Side-chain swaps in a minibinder against nucleoid-associated protein GIX03_14725

The site on this protein, from a Vulcanimicrobiota bacterium, posed a mixed chemical problem. A glycine-rich loop offered mostly backbone, while the neighbouring helices set acidic side chains beside small hydrophobic patches. The 82-residue helical binder had to accommodate all three. Nothing was tested at the bench; all structures and effects on binding were computed.

Target sequence: MNQAQMMAQMKKMQAEMARAQDELAATIVSGSAGGNAVTVEMTCDNRVKAVKLAKEAIDPDDAETLEDLLVVAINDAATKAQEASSRRMSSLTGGMRIPGLT

Starting binder sequence: SEEEIREIKENIIGRIMMLYMQKLSKELKKAGKKLPFREVLIEVEKKIREFLKAGEKTVEEIIEILKKDLEAIYEKILASPN

Co-folded model of the target and the binder:
């Protein structure tokens, strides 16, 4: 294998990885807690896009419950985002060849 | 679809259990105690998913089982030393 062929494969892999990252940034997952009393919408590159609260989650005399619901919902969204990211990146490595390294 | 029905059941049960947990948490607070709300919620929501995946119990049966679990936790905390 010559260096021009290796460079072309590396450039193709970089382009595919960049496209996968753009797709993850555009993909939304949803986390929730308390039967959707709190929902969090998050991109698969870990940007929160929306937080929605049911009225039952809002109690001025009990902010601690809302804080706990938020932690659970955010972590649920983050787990789903990580799972989606891992699946997408695994599809890249399963189809890739890195010529000349061995 | 069956997946959509399961999601609806999960949301209904989850909301009812969250509201019941809020009630118990407020009662413990009046007694100078604290429900570990986050940890209990995580376990309750896990059990809801497990019951619905098994598909052997009605919504009402799941709620009654989980209410009894929560009441046992409540009584243990209420009886604990400060």
């Amino acid at each position: 294998m010559n260096q021009a062929q290796m460079m072309a494969q590396m450039k193709k892999m970089q382009a595919e990885m960049a496209r996968a990252q753009d797709e993850l940034a555009a993909t939304i997952v949803s986390g929730s807690a308390g039967g959707n009393a709190v929902t969090v919408e998050m991109t698969c590159d870990n940007r929160v896009k929306a937080v929605k609260l049911a009225k039952e989650a809002i109690d001025p005399d009990d902010a601690e419950t809302l804080e706990d619901l938020l932690v659970v919902a955010i972590n649920d969204a983050a787990t789903k985002a990580q799972e989606a990211s891992s699946r997408r990146m695994s599809s890249l490595t399963g189809g890739m060849r890195i010529p000349g390294l061995t | 679809s069956e997946e959509e029905i399961r999601e609806i059941k999960e949301n209904i049960i989850g909301r009812i259990m969250m509201l019941y947990m809020q009630k118990l948490s407020k009662e413990l607070k009046k007694a100078g105690k604290k429900l570990p709300f986050r940890e209990v919620l995580i376990e309750v929501e896990k059990k809801i998913r497990e019951f619905l995946k098994a598909g052997e119990k009605t919504v009402e049966e799941i709620i009654e089982i989980l209410k009894k679990d929560l009441e046992a936790i409540y009584e243990k905390i209420l009886a604990s030393p400060n």

Each variant was built on the best design so far, called the baseline, and compared with it. All swaps were in the binder, and all the contact partners named for them belong to the target.

The first variant combined N to D at position 11, M to F at position 18 and E to G at position 45. N11 had grazed target G35 and N36, M18 had rested on G34 and L69, and E45 had hydrogen-bonded to the G34 backbone. With these swaps, predicted affinity held, and the baseline stayed. D11 remained peripheral, F18 added contacts with A37, E56 and T65, and G45 made none. Binder R15 traded its backbone bonds to G34 and G35 for a bond to N36, so gains and losses may have cancelled.

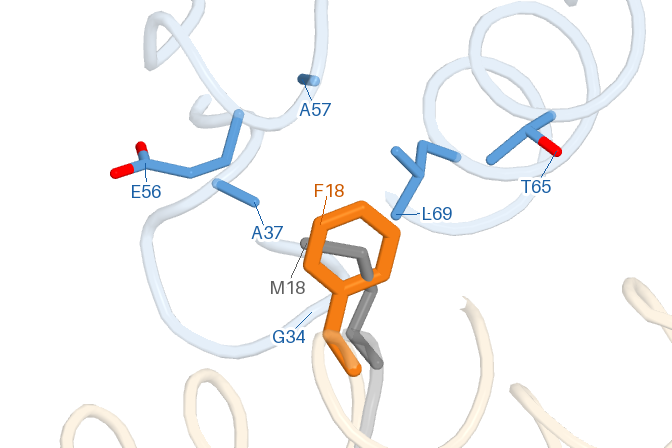
M to F at position 18 near target G34, A37 and L69, with the old side chain gray, the new one orange and target residues blue. Each close-up shows one of several predicted models, with close polar atoms joined by dashes; only those that persist from model to model count as bonds in the text.

Next came R to W at position 15, M to L at position 18 and L to I at position 41. R15 had bonded to the backbone of target G34, G35 and N36 and paired with E56; M18 had touched G34 and L69, and L41 had touched V72. Predicted binding deteriorated sharply, and no reliable complex emerged. Tryptophan lacks arginine's charge and multiple hydrogen-bond donors, making it a plausible but unisolated cause.

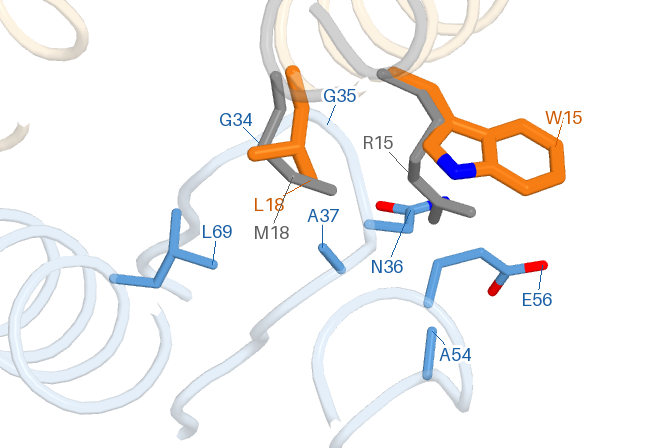
R to W at position 15 and M to L at position 18, with target G34, G35, N36, E56 and L69.

On the second helix, F to K at position 37 accompanied R to K at position 38. F37 had lain against target T65 and D68, while R38 had formed a salt bridge with D68 and touched V71. The binder was predicted to hold the target far more loosely than the baseline did, and its placement was uncertain. Positive charge near an aspartate was apparently not enough, perhaps because lysine could not replace the ring's broad packing surface.

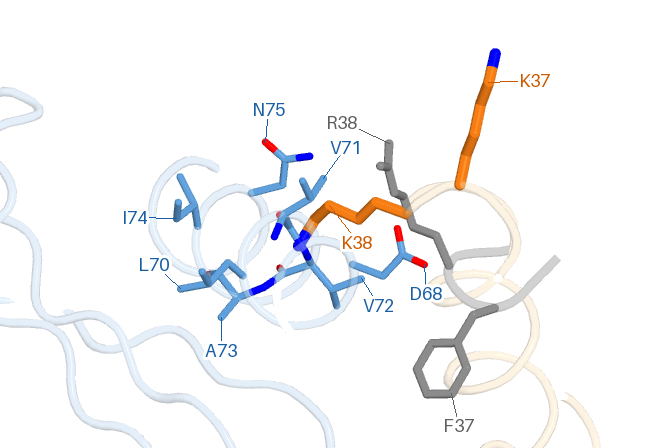
F to K at position 37 and R to K at position 38, laid onto the earlier design's pose beside target D68, V71 and V72.

On the first helix, Q to R at position 22 was paired with K to R at position 26. Q22 had bonded to the target's E56 backbone and leaned on T65, and K26 had paired with D59. Predicted affinity rose, and this variant became the baseline. R22 preserved the glutamine's contacts, while R26 bridged both D59 and D62. Binder K29 also found target E64, and binder R38 reached V72. Arginine's wide, charged tip probably suited the neighbouring carboxylates, although the two swaps were not separated.

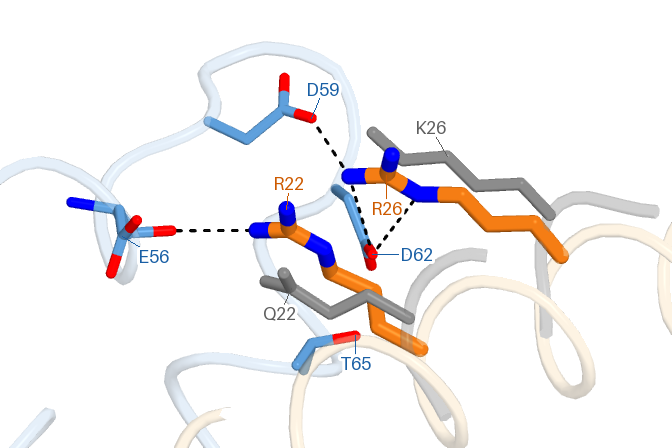
Q to R at position 22 and K to R at position 26, with target E56, D59, D62 and T65.

The following variant carried M to F at position 18, R to Q at position 38 and Y to F at position 74. M18 had touched target G34 and L69, R38 had paired with D68 and lain across V71 and V72, and Y74 had been off the interface. Modelled binding improved, and all three swaps entered the baseline. F18 extended to A37, Q38 kept the packing with a hydrogen bond to D68 replacing the salt bridge, and F74 made no contact. The ring may have filled the space beside the loop better, but no single swap could be credited.

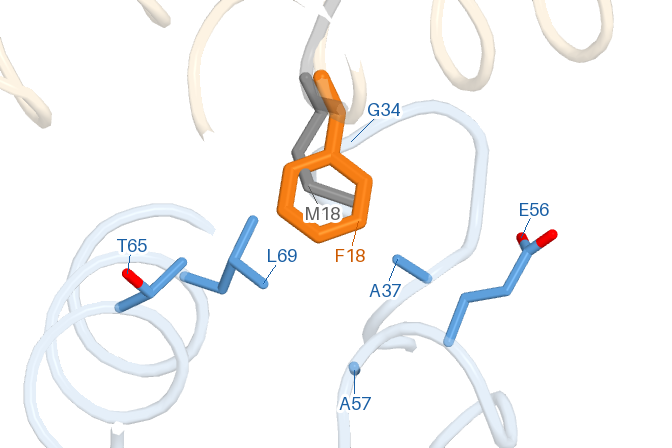
M to F at position 18, with target G34, A37 and L69.

L to R at position 19 was then combined with L to H at position 41. These leucines had rested on target E56 and V72, respectively. The binder was expected to hold on about as tightly as the baseline, which was retained. R19 gained a salt bridge to E56, and H41 kept V72 while reaching A33 and bonding to the G34 backbone. The added polar contacts may only have repaid the cost of shedding water.

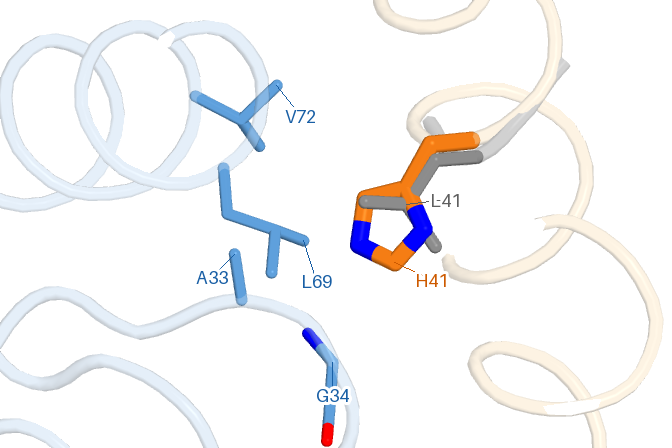
L to H at position 41, with target A33, G34, L69 and V72.

Another variant made the swaps R to Q at position 22 and R to I at position 26. R22 had engaged the target's E56 backbone and T65, and R26 had bridged D59 and D62. Predicted affinity fell steeply. Q22 kept T65 but bonded to D62 instead of E56, and I26 scarcely reached D62. Removing both positive charges from this acidic patch was the likely cause.

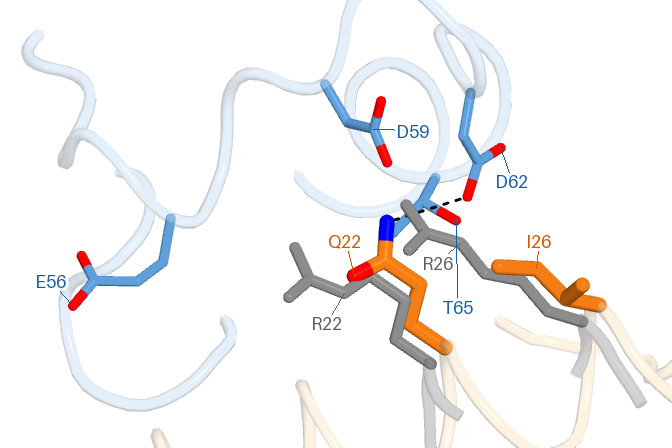
R to Q at position 22 and R to I at position 26, with target E56, D59, D62 and T65.

Three second-helix swaps followed: F to W at position 37, Q to D at position 38 and I to Y at position 42. F37 had covered target T65 and D68, Q38 had engaged D68, V71 and V72, and I42 had touched V72. Computed binding deteriorated greatly. W37 added L69, but D38 only brushed V72 and Y42 had no lasting contact. The short aspartate was probably repelled by D68, and the valines lost much of their cover.

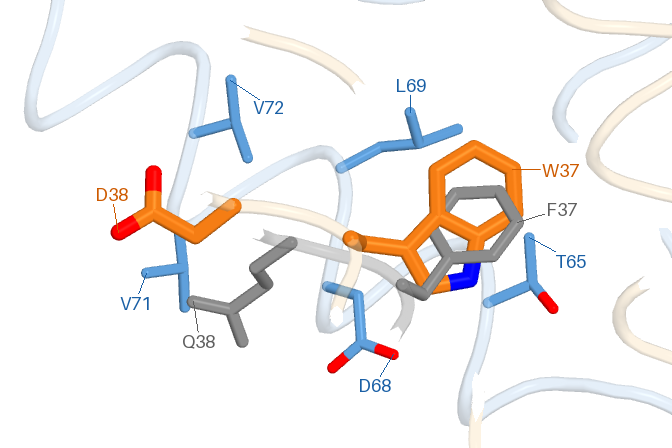
F to W at position 37 and Q to D at position 38, with target T65, D68, L69, V71 and V72.

The next swaps were K to E at position 23, K to L at position 57 and A to P at position 72. None of the original residues had steadily touched the target. The modelled hold was far looser than the baseline's, with no dependable binding arrangement. Direct contacts did not explain this. Proline may have disrupted the binder's third helix, or glutamate may have been unfavorable near an acidic target.

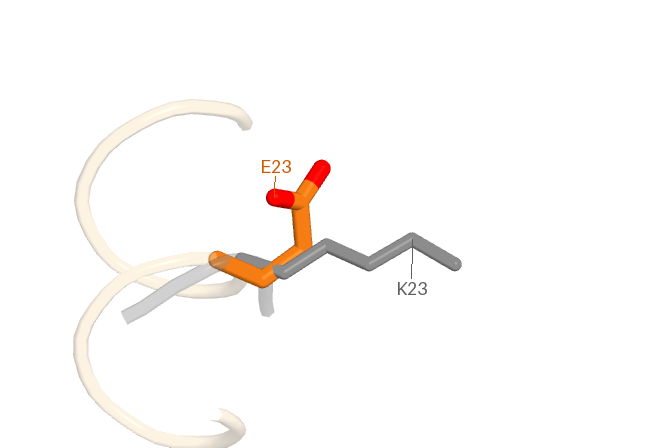
K to E at position 23, with no target residue close enough to be drawn.

R to H at position 22 came with Q to N at position 38 and E to L at position 45. R22 and E45 had bonded to the target backbone at E56 and G34, respectively, and Q38 had bonded to D68. Predicted affinity dropped a long way. H22 turned to D59 and D62, and binder R26 lost D62. N38 gave up the D68 bond and the V71 contact, while L45 touched nothing steadily. Shorter reach at positions 22 and 38 plausibly contributed.

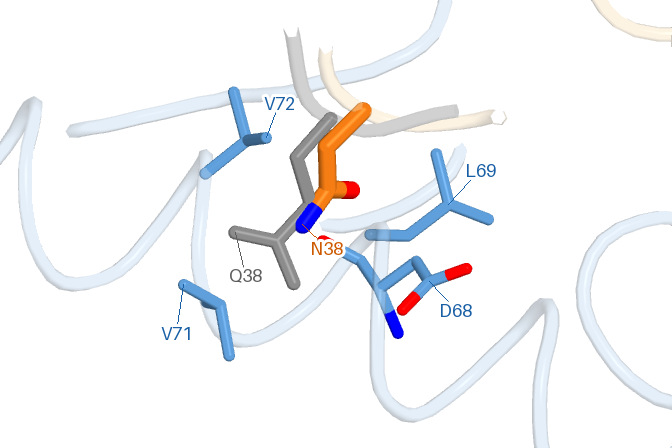
Q to N at position 38, with target D68, V71 and V72.

A further variant combined R to H at position 26, K to N at position 34 and Q to W at position 38. R26 had paired with target D59 and D62, K34 with E64, and Q38 had spanned D68, V71 and V72. Predicted binding deteriorated. H26 kept just a hydrogen bond to D62, N34 lost contact, and W38 packed on D68 and V71 without bonding. The lost salt bridges offered a likely explanation.

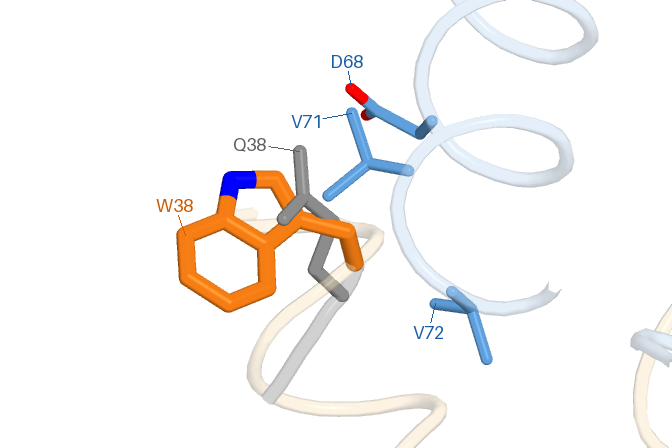
Q to W at position 38, with target D68, V71 and V72.

F to I at position 18 was tried with R to K at position 22 and K to D at position 34. F18 had touched target G34, A37 and L69, R22 had held the E56 backbone, and K34 had paired with E64. The binder was predicted to grip more loosely than the baseline. I18 lost A37, K22 moved to D59 and D62, and D34 made no contact. Binder R15 also lost its G34 bond, suggesting that the new salt bridges did not offset poorer seating on the loop and the loss of E64.

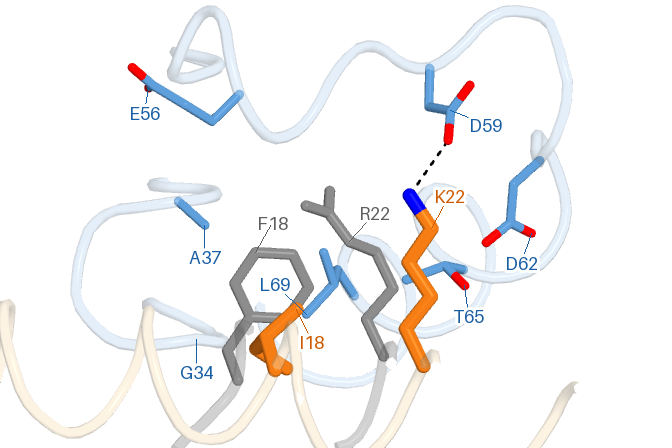
F to I at position 18 and R to K at position 22, with target G34, A37, E56, D59, D62 and L69.

Next were R to Q at position 15, L to V at position 19 and F to M at position 37. R15 had bound the target's loop backbone and E56, L19 had leaned on E56, and F37 on T65 and D68. Computed affinity fell. Q15 reached only E56, V19 lost contact, M37 kept only D68, and binder R26 released D62. The smaller side chains apparently left both the loop and the helix less well engaged.

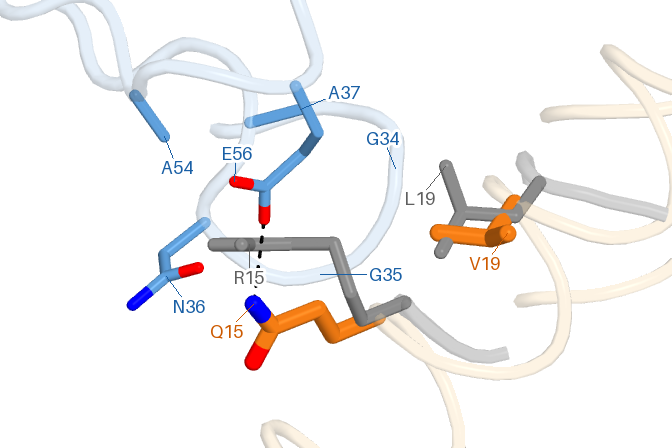
R to Q at position 15 and L to V at position 19, with target G34, G35, N36, A37 and E56.

M to L at position 17, A to K at position 79 and P to N at position 81 replaced residues with no steady target contacts. Predicted binding remained comparable, and the baseline was unchanged. The new residues also stayed clear of the target, which probably explained the tolerance.

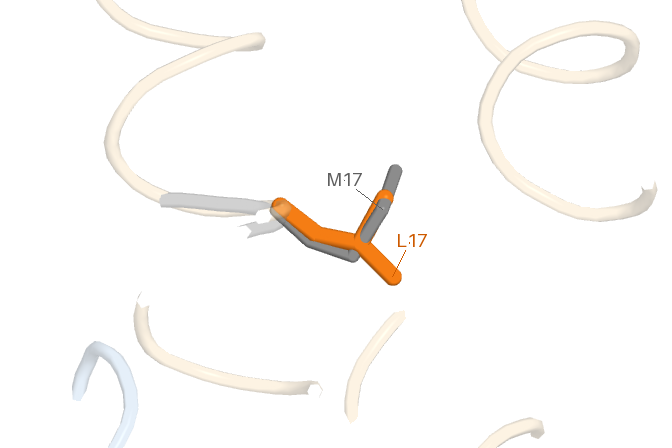
M to L at position 17, with no target residue near enough to be drawn.

Three starting residues returned through F to M at position 18, R to K at position 26 and Q to R at position 38. F18 had reached target A37, R26 had bridged D59 and D62, and Q38 had bonded to D68. The expected hold was looser than the baseline's. M18 lost A37 and K26 lost the D62 salt bridge, whereas R38 regained one with D68. That ion pair seemingly could not make up for the other losses.

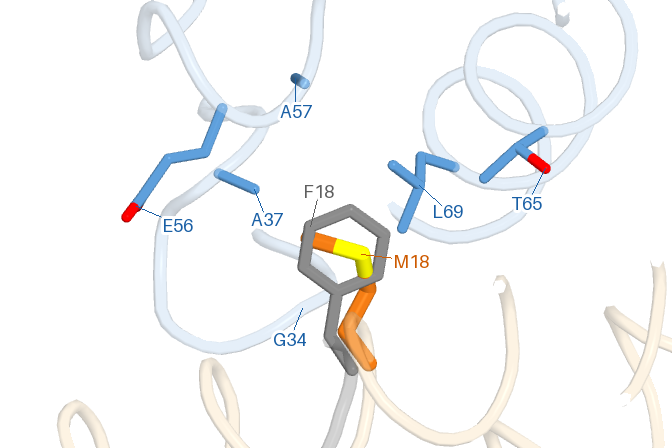
F to M at position 18, with target G34, A37 and L69.

R to Y at position 22 was combined with F to Y at position 37 and Q to H at position 38. R22 had engaged target E56 and T65, F37 had covered T65 and D68, and Q38 had spanned D68, V71 and V72. Predicted affinity fell sharply, and the complex could not be modelled with confidence. Rigid rings may have fitted poorly where flexible polar side chains had reached their partners, but the cause was unresolved.

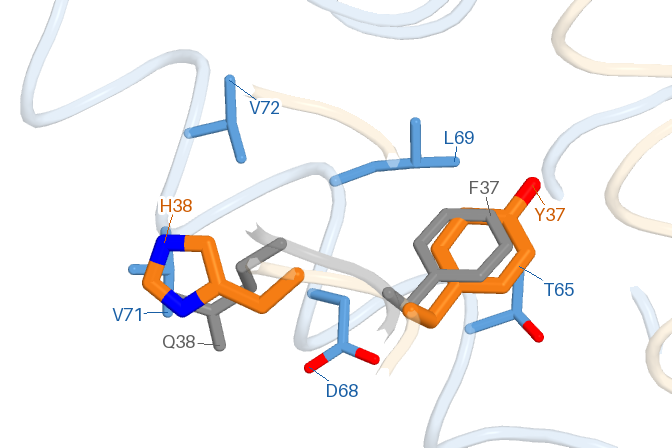
F to Y at position 37 and Q to H at position 38, with target T65, D68, L69, V71 and V72.

The best design overall was the fifth variant, carrying F18, R22, R26, Q38 and F74. It had a confidently modelled interface and was predicted to bind far better than the starting design.

Final binder sequence: SEEEIREIKENIIGRIMFLYMRKLSRELKKAGKKLPFQEVLIEVEKKIREFLKAGEKTVEEIIEILKKDLEAIFEKILASPN

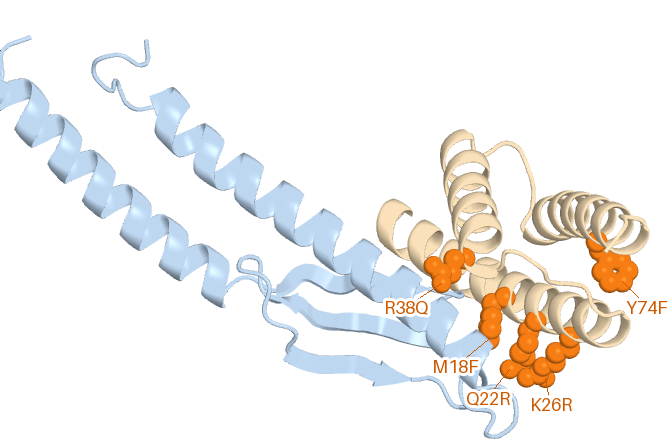
The whole final complex, with the target pale blue, the binder pale orange and side chains that differ from the start shown as orange spheres.

For this target, the predictions favored long, positively charged binder side chains facing the loop backbone and acidic residues: R15 at G34 to N36 and E56, R22 at the E56 backbone, R26 across D59 and D62, and lysines 29 and 34 near E64. They favored phenylalanine at position 18, against target G34, A37 and L69, and at position 37, against T65 and D68. Position 38 fared best as glutamine, long enough to bond to D68 while covering V71 and V72, with binder L41 and I42 also packing on V72. Positions 19, 41 and 45 showed some latitude. Because swaps came in groups, these preferences remained inferences. The predictions argued against removing the positive charges opposite the acidic patch, shortening or acidifying position 38, placing proline within a helix, and assuming that an extra polar contact would tighten binding.